Student: The target is a heme haloperoxidase family profile domain-containing protein from sordariomyceta.

Target sequence: MATRRRHNQATEHEYFRGRAEDRGPCPALNALANQNYLPRNGRNLTVAQVETALREALSMTSHLAASTTGQLKAVLRSDGTFDLTDLRKHGTIEHDRSFTRLDYRQGADNYTLQPDMFQSLLNDAGGGPLTVKTLARTYRRRAEEHKRSGGQPLSLRMRFINLGQSVSFYSVAQVDGKIPREAVDAFYLDERFTNEILEDRRPRTLLRLIGNMLKLLFFVYIVRV

Starting binder sequence: MDKLLKEFIEEYSDMVKLVKDYFSSSGSGKSSKKVAILLSLTLYFLLTIFIKERLEEEKKKKN

Predicted complex (target, then binder):
């Protein structure tokens, strides 16, 4: 029954920046906790809670939500729960994310936004909106940085996952092929989804995510941005 | 109107358009094996997801 007022939704999901010690390396999961789609304390989360949050906040279909959360099994405790901080553990889920946002190479803090890395993401876009083309520049730059630092080549499975992660925020947040700067700032600096994103009820589907991954491949390997 | 089919067609058409626009703007008339491989991979992956989701839709209707 959909009798809840929009006022209740806005109040219930009001943004509050959680404590850094209660957060992990994934801006999307942190934002869901900061906006109470997940428990604000970021503790004792289940896969089902994350899937529900992805469907509720971001209009993900069940197929996309399930595909997005498949990696969480690696961090579950025996009772089937995890904390957002458990995602900090290098060599499980975190390692795959190092090519798009946070690099945990050499034991560095992999859960705090690195201002120079955020600036590099903006520089890849020339200060403009993020597109699949600019994300391809970021993808190539991060791959080269990983190689120069002595990082091991990713398996094909891990490269596939990394490609998906590289376009996941874009697939949620884009309008007419662009993520506006306000949404980029909110997501990376505040770990918050803008009202425009939350109110956009277009279904986010697995088919479209795959399509965006393939567009990224075009710009990375054929255009060679 | 079949939304899943529309999504499939739109995603494949978007890739074709990207390829056409790139080669038009670059002035290159050369075909590339990389392009053929990419379009084949695009069709393969999009079609695979389309069929899987279509079959799951049909199972739900029979329940």
């Amino acid at each position: 029954m959909a009798t809840r007022r929009r006022h209740n939704q806005a109040t219930e999901h009001e943004y509050f920046r959680g404590r850094a010690e209660d957060r992990g390396p994934c801006p999307a999961l942190n934002a869901l906790a900061n906006q109470n789609y997940l428990p604000r304390n970021g503790r004792n989360l289940t896969v089902a809670q994350v899937e529900t949050a992805l469907r509720e906040a971001l209009s993900m279909t069940s197929h996309l939500a399930a595909s997005t959360t498949g990696q969480l099994k690696a961090v579950l405790r025996s009772d089937g729960t995890f904390d957002l901080t458990d995602l900090r553990k290098h060599g499980t889920i975190e390692h795959d994310r190092s090519f798009t946002r946070l690099d945990y190479r050499q034991g560095a803090d992999n859960y705090t936004l690195q201002p120079d890395m955020f600036q590099s993401l903006l520089n890849d876009a020339g200060g403009g909106p993020l597109t699949v083309k600019t994300l391809a520049r970021t993808y190539r730059r991060r791959a080269e940085e990983h190689k120069r630092s002595g990082g091991q080549p990713l398996s094909l499975r891990m490269r596939f996952i990394n490609l998906g992660q590289s376009v996941s925020f874009y697939s949620v947040a884009q309008v007419d092929g662009k993520i506006p700067r306000e949404a980029v700032d909110a997501f990376y600096l505040d770990e918050r989804f803008t009202n425009e994103i939350l109110e956009d009820r277009r279904p986010r589907t697995l088919l479209r995510l795959i399509g965006n991954m393939l567009k990224l491949l075009f710009f990375v390997y054929i255009v060679r941005v | 109107m079949d939304k899943l089919l529309k999504e499939f067609i739109e995603e494949y058409s978007d890739m074709v358009k990207l390829v056409k626009d790139y080669f038009s703007s670059s002035g290159s008339g050369k075909s590339s094996k990389k392009v053929a491989i990419l379009l084949s991979l695009t069709l393969y992956f999009l079609l695979t997801i389309f069929i899987k989701e279509r079959l799951e839709e049909e199972k739900k209707k029979k329940n």

All structures and binding outcomes discussed here are computed, not measured.

What does Y22->W + F50->I do to the starting binder, our reference?

Tutor: Binder Y22, in helix 1, rests against target F218 and V223, while binder F50, in helix 2, grazes target L207. The pair is predicted to destabilize the complex greatly. No reliable pose emerges. Tryptophan may be too bulky for the tyrosine's place, but the two effects cannot be separated.

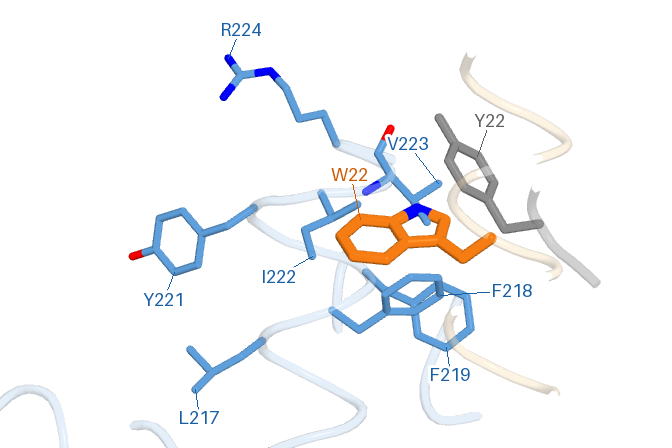
Y22->W is overlaid on the reference pose near target F218, I222 and V223, with the old side chain gray, the new one orange and target residues blue. Here and below, any dashes link polar atoms that lie close in one sampled model; a bond that most other predictions lack is treated as absent in the text.

Student: What about E7->I + I49->V?

Tutor: Binder E7, in helix 1, lies against target T205 and R208, and binder I49, in helix 2, meets target L206 and L207. Predicted stability is essentially unchanged, so the reference stays. The new isoleucine touches target L207 and R208, while the valine keeps both leucines and adds target I210. Both side chains seem compatible with this largely nonpolar patch, though opposing effects could be cancelling.

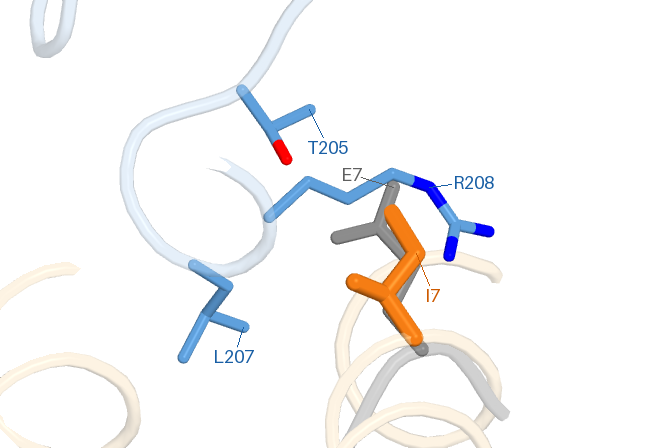
E7->I is shown with target T205, L207 and R208.

Student: How does E7->M + E11->R + L38->G fare?

Tutor: Binder E7 touches target T205 and R208, and E11, one turn along, forms salt bridges with target R208 and K215. In helix 2, binder L38 covers target F218 and I222. Strong destabilization is predicted. The binder shifts, leaving positions 7 and 11 without steady partners and the glycine just brushing target I210 and L214. Charge repulsion and the loss of leucine's bulk are both plausible causes.

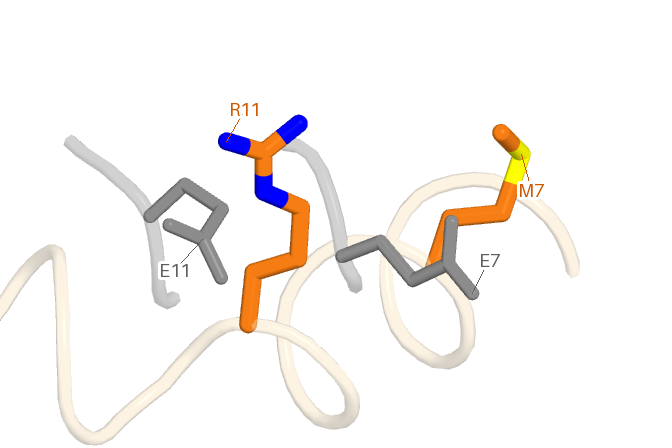
E11->R and E7->M appear with the reference overlaid on the mutant's pose and no target residue near enough to draw.

Student: And L38->I + L46->V?

Tutor: Both leucines belong to binder helix 2, the first contacting target F218 and I222, the second target L207 and I210. This mutant is predicted to destabilize the complex severely, and its placement is uncertain. Isoleucine and valine remain hydrophobic, but they branch next to the backbone, which may suit the helix or its packing less well.

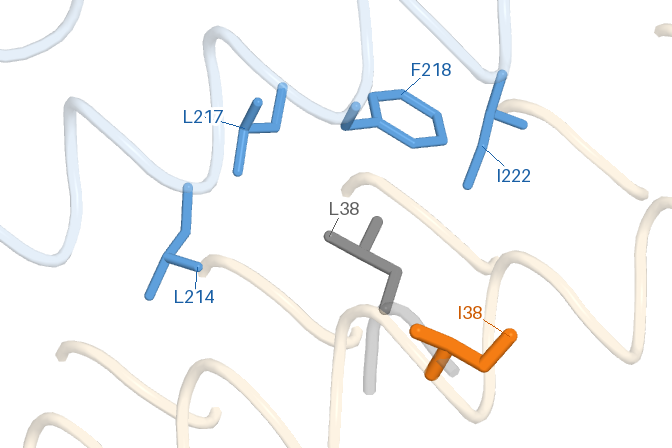
L38->I is overlaid on the reference pose beside target L214, F218 and I222.

Student: What happens with E10->Y + D14->Q + E53->S?

Tutor: Binder E10 and D14 make salt bridges to target R208 and K215, respectively, and binder E53, late in helix 2, touches target H63. The prediction is a far less stable complex, with no dependable pose. Removing two acids opposite basic residues probably costs attraction, although the serine may also contribute.

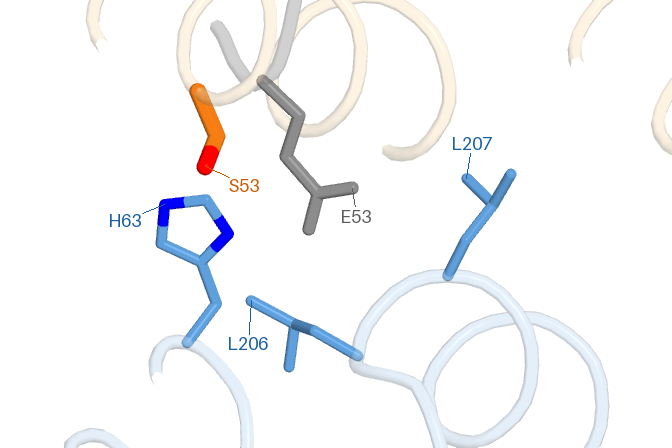
E53->S is set on the reference pose near target H63, L206 and L207.

Student: What comes of L4->Q + E7->A + K34->M?

Tutor: Binder L4 skims target L207, and binder E7 meets target T205 and R208. In helix 2, binder K34 leans on target I222, near the similarly charged target R224. Together, the mutations are predicted to be highly destabilizing. Without a trustworthy pose the cause is unclear, but any relief of charge repulsion is evidently not enough.

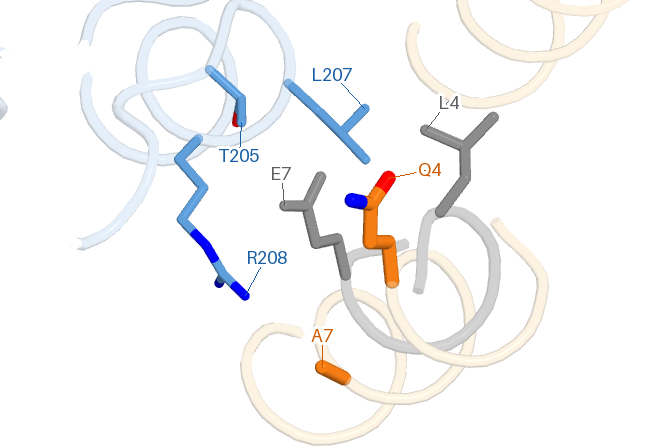
E7->A and L4->Q are placed on the reference pose with target T205, L207 and R208.

Student: How about L38->P + F50->H + E53->K?

Tutor: Along binder helix 2, L38 contacts target F218 and I222, F50 lightly touches target L207, and E53 meets target H63. This set is predicted to destabilize the complex sharply, and no clear binding mode appears. Proline is a natural suspect, since it lacks the backbone hydrogen that a helix uses for bonding.

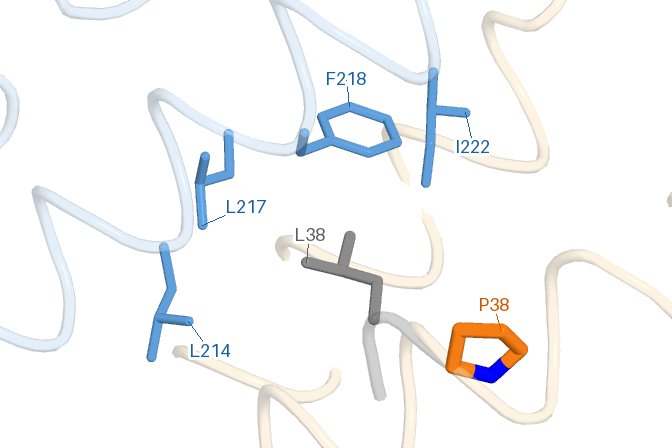
L38->P is drawn on the reference pose near target L214, F218 and I222.

Student: What is the prediction for E11->K + V19->L + E53->Y?

Tutor: Binder E11 pairs with target R208 and K215, while binder V19 and E53 touch target F218 and H63, respectively. A large loss of complex stability is predicted, with no settled pose. Like arginine earlier, lysine at position 11 would face two positive side chains. That suggests the acid matters, though neither mutant isolates it.

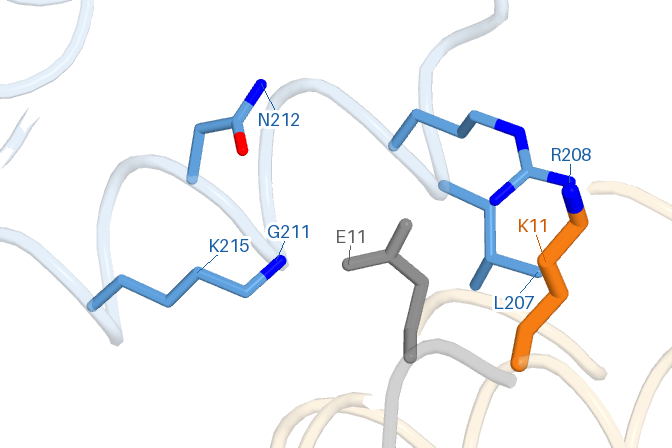
E11->K is overlaid on the reference pose near target R208, G211 and K215.

Student: And L18->Y + Y22->E + E53->W?

Tutor: Binder L18, in helix 1, nestles among target K215, F218 and F219. Binder Y22 meets target F218 and V223, and binder E53 meets target H63. The mutant is predicted to destabilize the complex heavily. Its contacts cannot be assigned, but tyrosine may crowd the leucine's site, and glutamate would put a charge against a greasy surface.

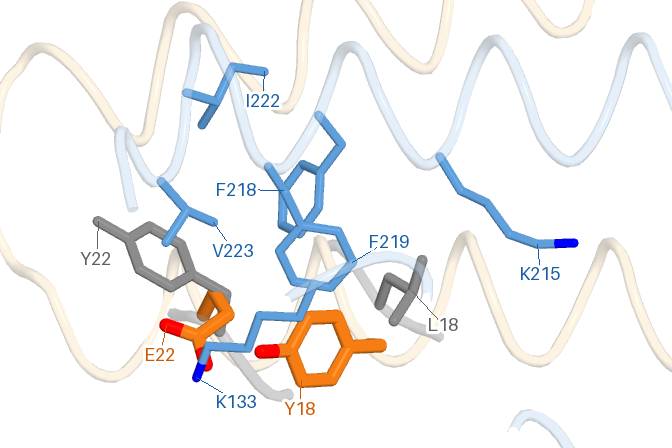
L18->Y and Y22->E are set on the reference pose by target K215, F218, F219 and V223.

Student: What does M15->I + F45->Y do?

Tutor: Binder M15 and F45 reach target L214 from different helices, and the methionine also touches target K215. Major destabilization is predicted. Both replacements keep those partners, but binder K34 and V35 lose target I222, while new contacts form elsewhere, including binder F23 with that same isoleucine. The packing between the helices may shift, but the contacts do not readily explain so large an effect.

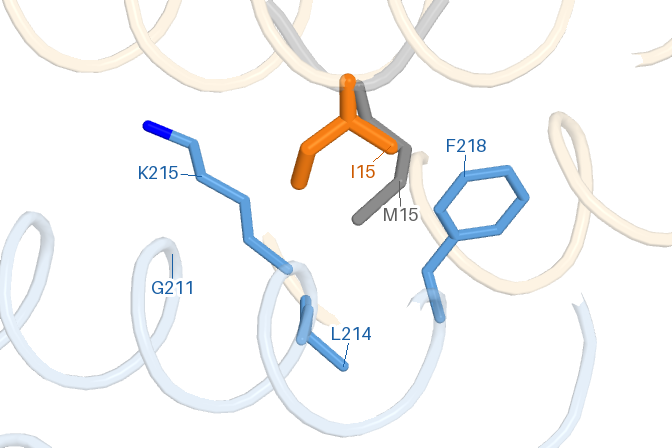
M15->I is shown among target G211, L214, K215 and F218.

Student: Where does E7->Q + V19->A + E53->Y land?

Tutor: Binder E7 contacts target T205 and R208, binder V19 target F218, and binder E53 target H63. These mutations are predicted to leave the complex much less stable, with no convincing pose. Alanine may cover the target's phenylalanine poorly, though either accompanying mutation could be responsible.

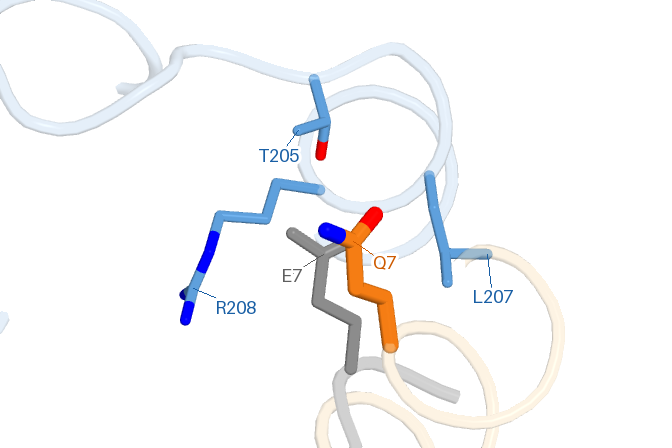
E7->Q is placed on the reference pose beside target T205, L207 and R208.

Student: What about I49->V + F50->I?

Tutor: Binder I49 sits against target L206 and L207, and binder F50 only brushes the latter. The pair is predicted to destabilize the complex, though less drastically than the previous mutant. Valine keeps both partners and isoleucine settles against target L207, so lost contacts do not explain it. Since I49->V also appears in the neutral mutant, suspicion falls on losing the ring at position 50, unless E7->I masks a cost of the valine there.

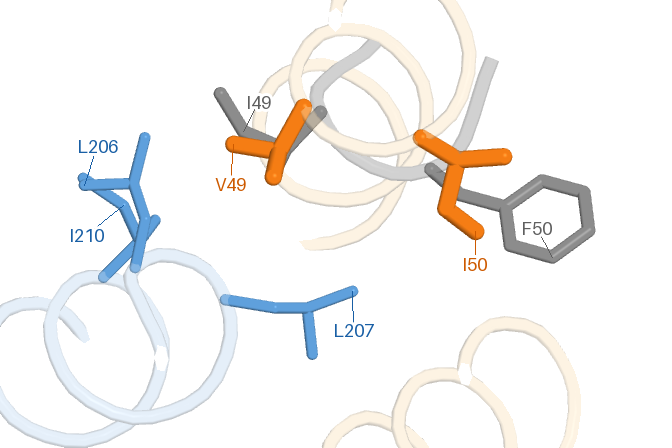
I49->V and F50->I appear with target L206, L207 and I210.

Student: How does F8->L + K34->E + Y44->K turn out?

Tutor: Binder F8 grazes target L207, binder K34 touches target I222 near target R224, and binder Y44 has no lasting target contact. The complex is predicted to be greatly destabilized. The binder adopts another pose, with the glutamate against target L207 and neither other position steadily engaged. The two aromatic residues might support the binder's own structure, but the charge reversal confounds that reading.

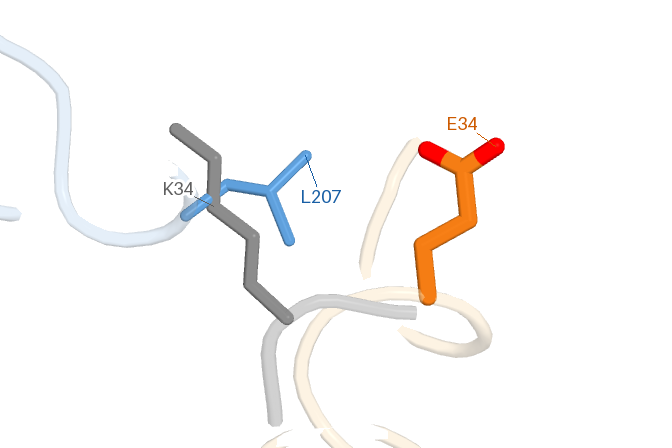
K34->E is shown near target L207, with the reference overlaid on the mutant's pose.

Student: And L18->N + F50->V?

Tutor: Binder L18 contacts target K215, F218 and F219, whereas binder F50 just reaches target L207. This mutant is predicted to destabilize the complex strongly. In its altered pose, asparagine has no steady partner and valine meets target R159. A small polar side chain probably replaces leucine poorly beside two phenylalanines, and the missing ring may add to the cost.

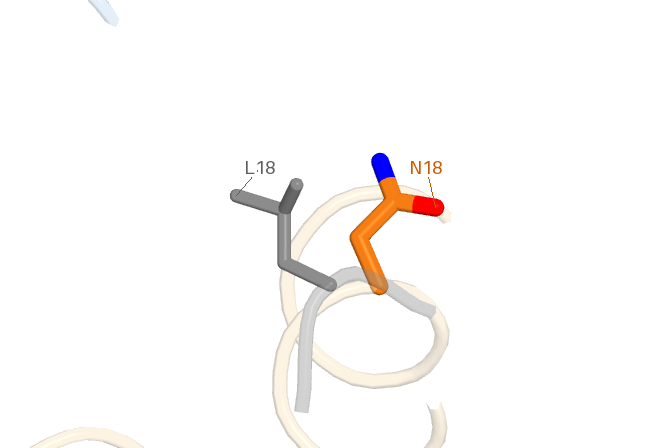
L18->N appears with the reference overlaid on the mutant's pose and no target residue within drawing range.

Student: What follows from L18->Y + V19->T + L41->K?

Tutor: Binder L18 and V19 share target F218, with the leucine also meeting target K215 and F219. Binder L41, in helix 2, skims target L214. Severe destabilization is predicted, and the pose is unresolved. Each mutation brings a polar group toward a nonpolar surface, where shedding water would probably be costly.

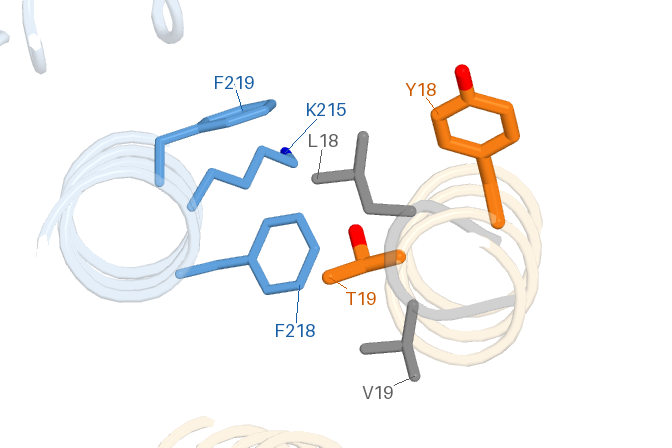
L18->Y and V19->T are drawn on the reference pose with target K215, F218 and F219.

Student: What happens with K3->E + E7->I + K34->R?

Tutor: Binder K3, early in helix 1, has no steady target partner. Binder E7 touches target T205 and R208, and binder K34 lies on target I222 near target R224. This mutant is predicted to stabilize the complex and becomes the reference, carrying all three mutations forward.

The isoleucine contacts target L207 and R208, while binder E3 and R34 make no steady target contact. Binder I49 gains target I210 and binder F50 gains target L207, although binder V35, T42 and L46 lose target I222, L214 and I210, respectively. Better nonpolar coverage of target L207 may help. However, E7->I also occurs in the neutral mutant, so it cannot take sole credit.

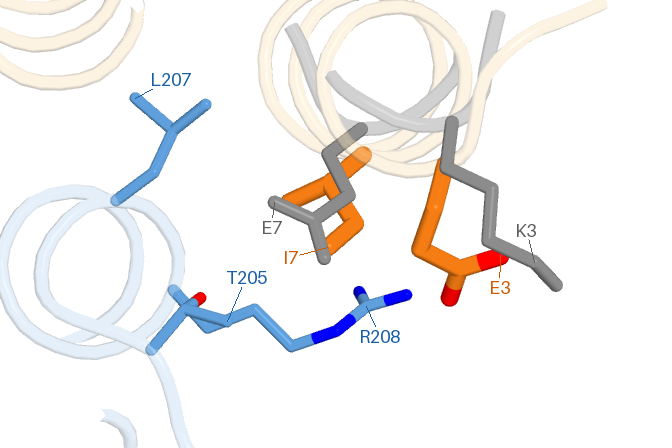
E7->I and K3->E are shown with target T205, L207 and R208.

Student: What does T42->S + F50->Y do to this reference?

Tutor: Here binder T42, midway along helix 2, only grazes target L214, and binder F50 rests on target L207. The pair is predicted to stabilize the complex further, so both mutations are kept.

Serine sits against target L214, and tyrosine retains target L207. Binder E11 gains target G211, and binder R34 hydrogen-bonds to the backbone of target Y221, despite approaching the positive target R224. Binder V19, L38 and F45 lose target F218, I222 and L214, respectively. The smaller serine may let the helices settle differently while tyrosine preserves an aromatic ring, but neither is tested alone.

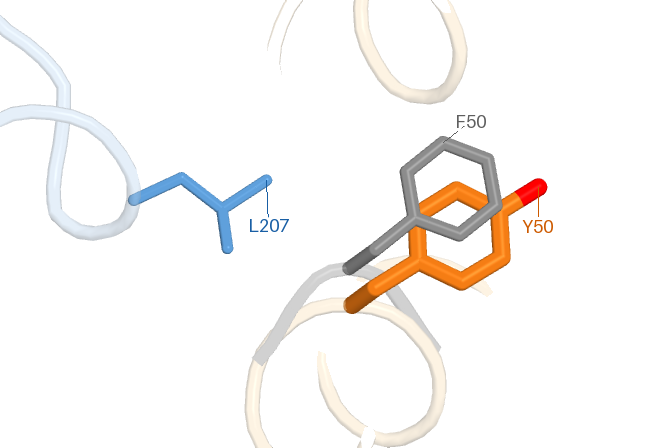
F50->Y is shown beside target L207.

Student: Which design is best overall?

Tutor: The predictions favor K3->E + E7->I + K34->R + T42->S + F50->Y, which has a confidently modelled interface and is predicted to form a more stable complex than the starting binder.

Final binder sequence: MDELLKIFIEEYSDMVKLVKDYFSSSGSGKSSKRVAILLSLSLYFLLTIYIKERLEEEKKKKN

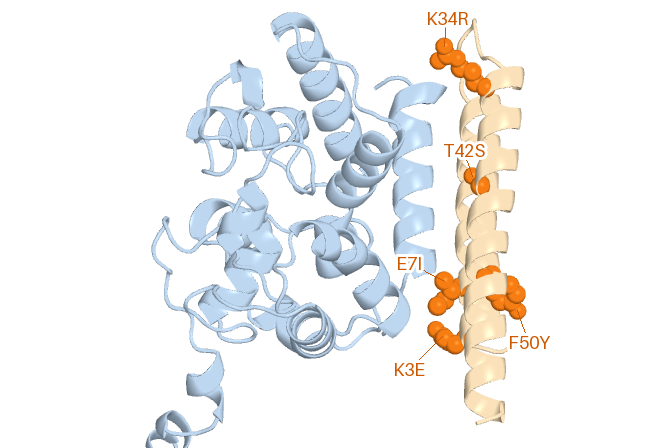
The whole final complex has the target in pale blue and the binder in pale orange, with side chains that differ from the start as orange spheres.

Student: So what does this target want from a binder?

Tutor: The predictions favor two helices that cover the nonpolar face of the target helix running from L206 to V223 and offer acids to its basic residues. Binder E10, E11 and D14 supply the salt bridges to target R208 and K215. Binder M15, L18, Y22, V35 and L38 provide hydrophobic or aromatic packing around target L214, F218, F219 and I222.

Toward the other end, nonpolar binder L4, I7, L46 and I49 join aromatic Y50 around target L206, L207 and I210, while binder E53 and E56 meet target H63. The favored design also has a small serine at binder position 42 and an arginine at 34 that reaches the target backbone.

Among binder changes, the predictions disfavor mutants with a positive charge at 11, acids removed at 10 and 14, polar groups at 18, glycine or proline at 38, or a branched aliphatic residue at 50. Even conservative swaps to isoleucine or valine at 15, 38 and 46 warrant caution, as does replacing E53. Because every mutant combines mutations, these preferences are inferences from combinations.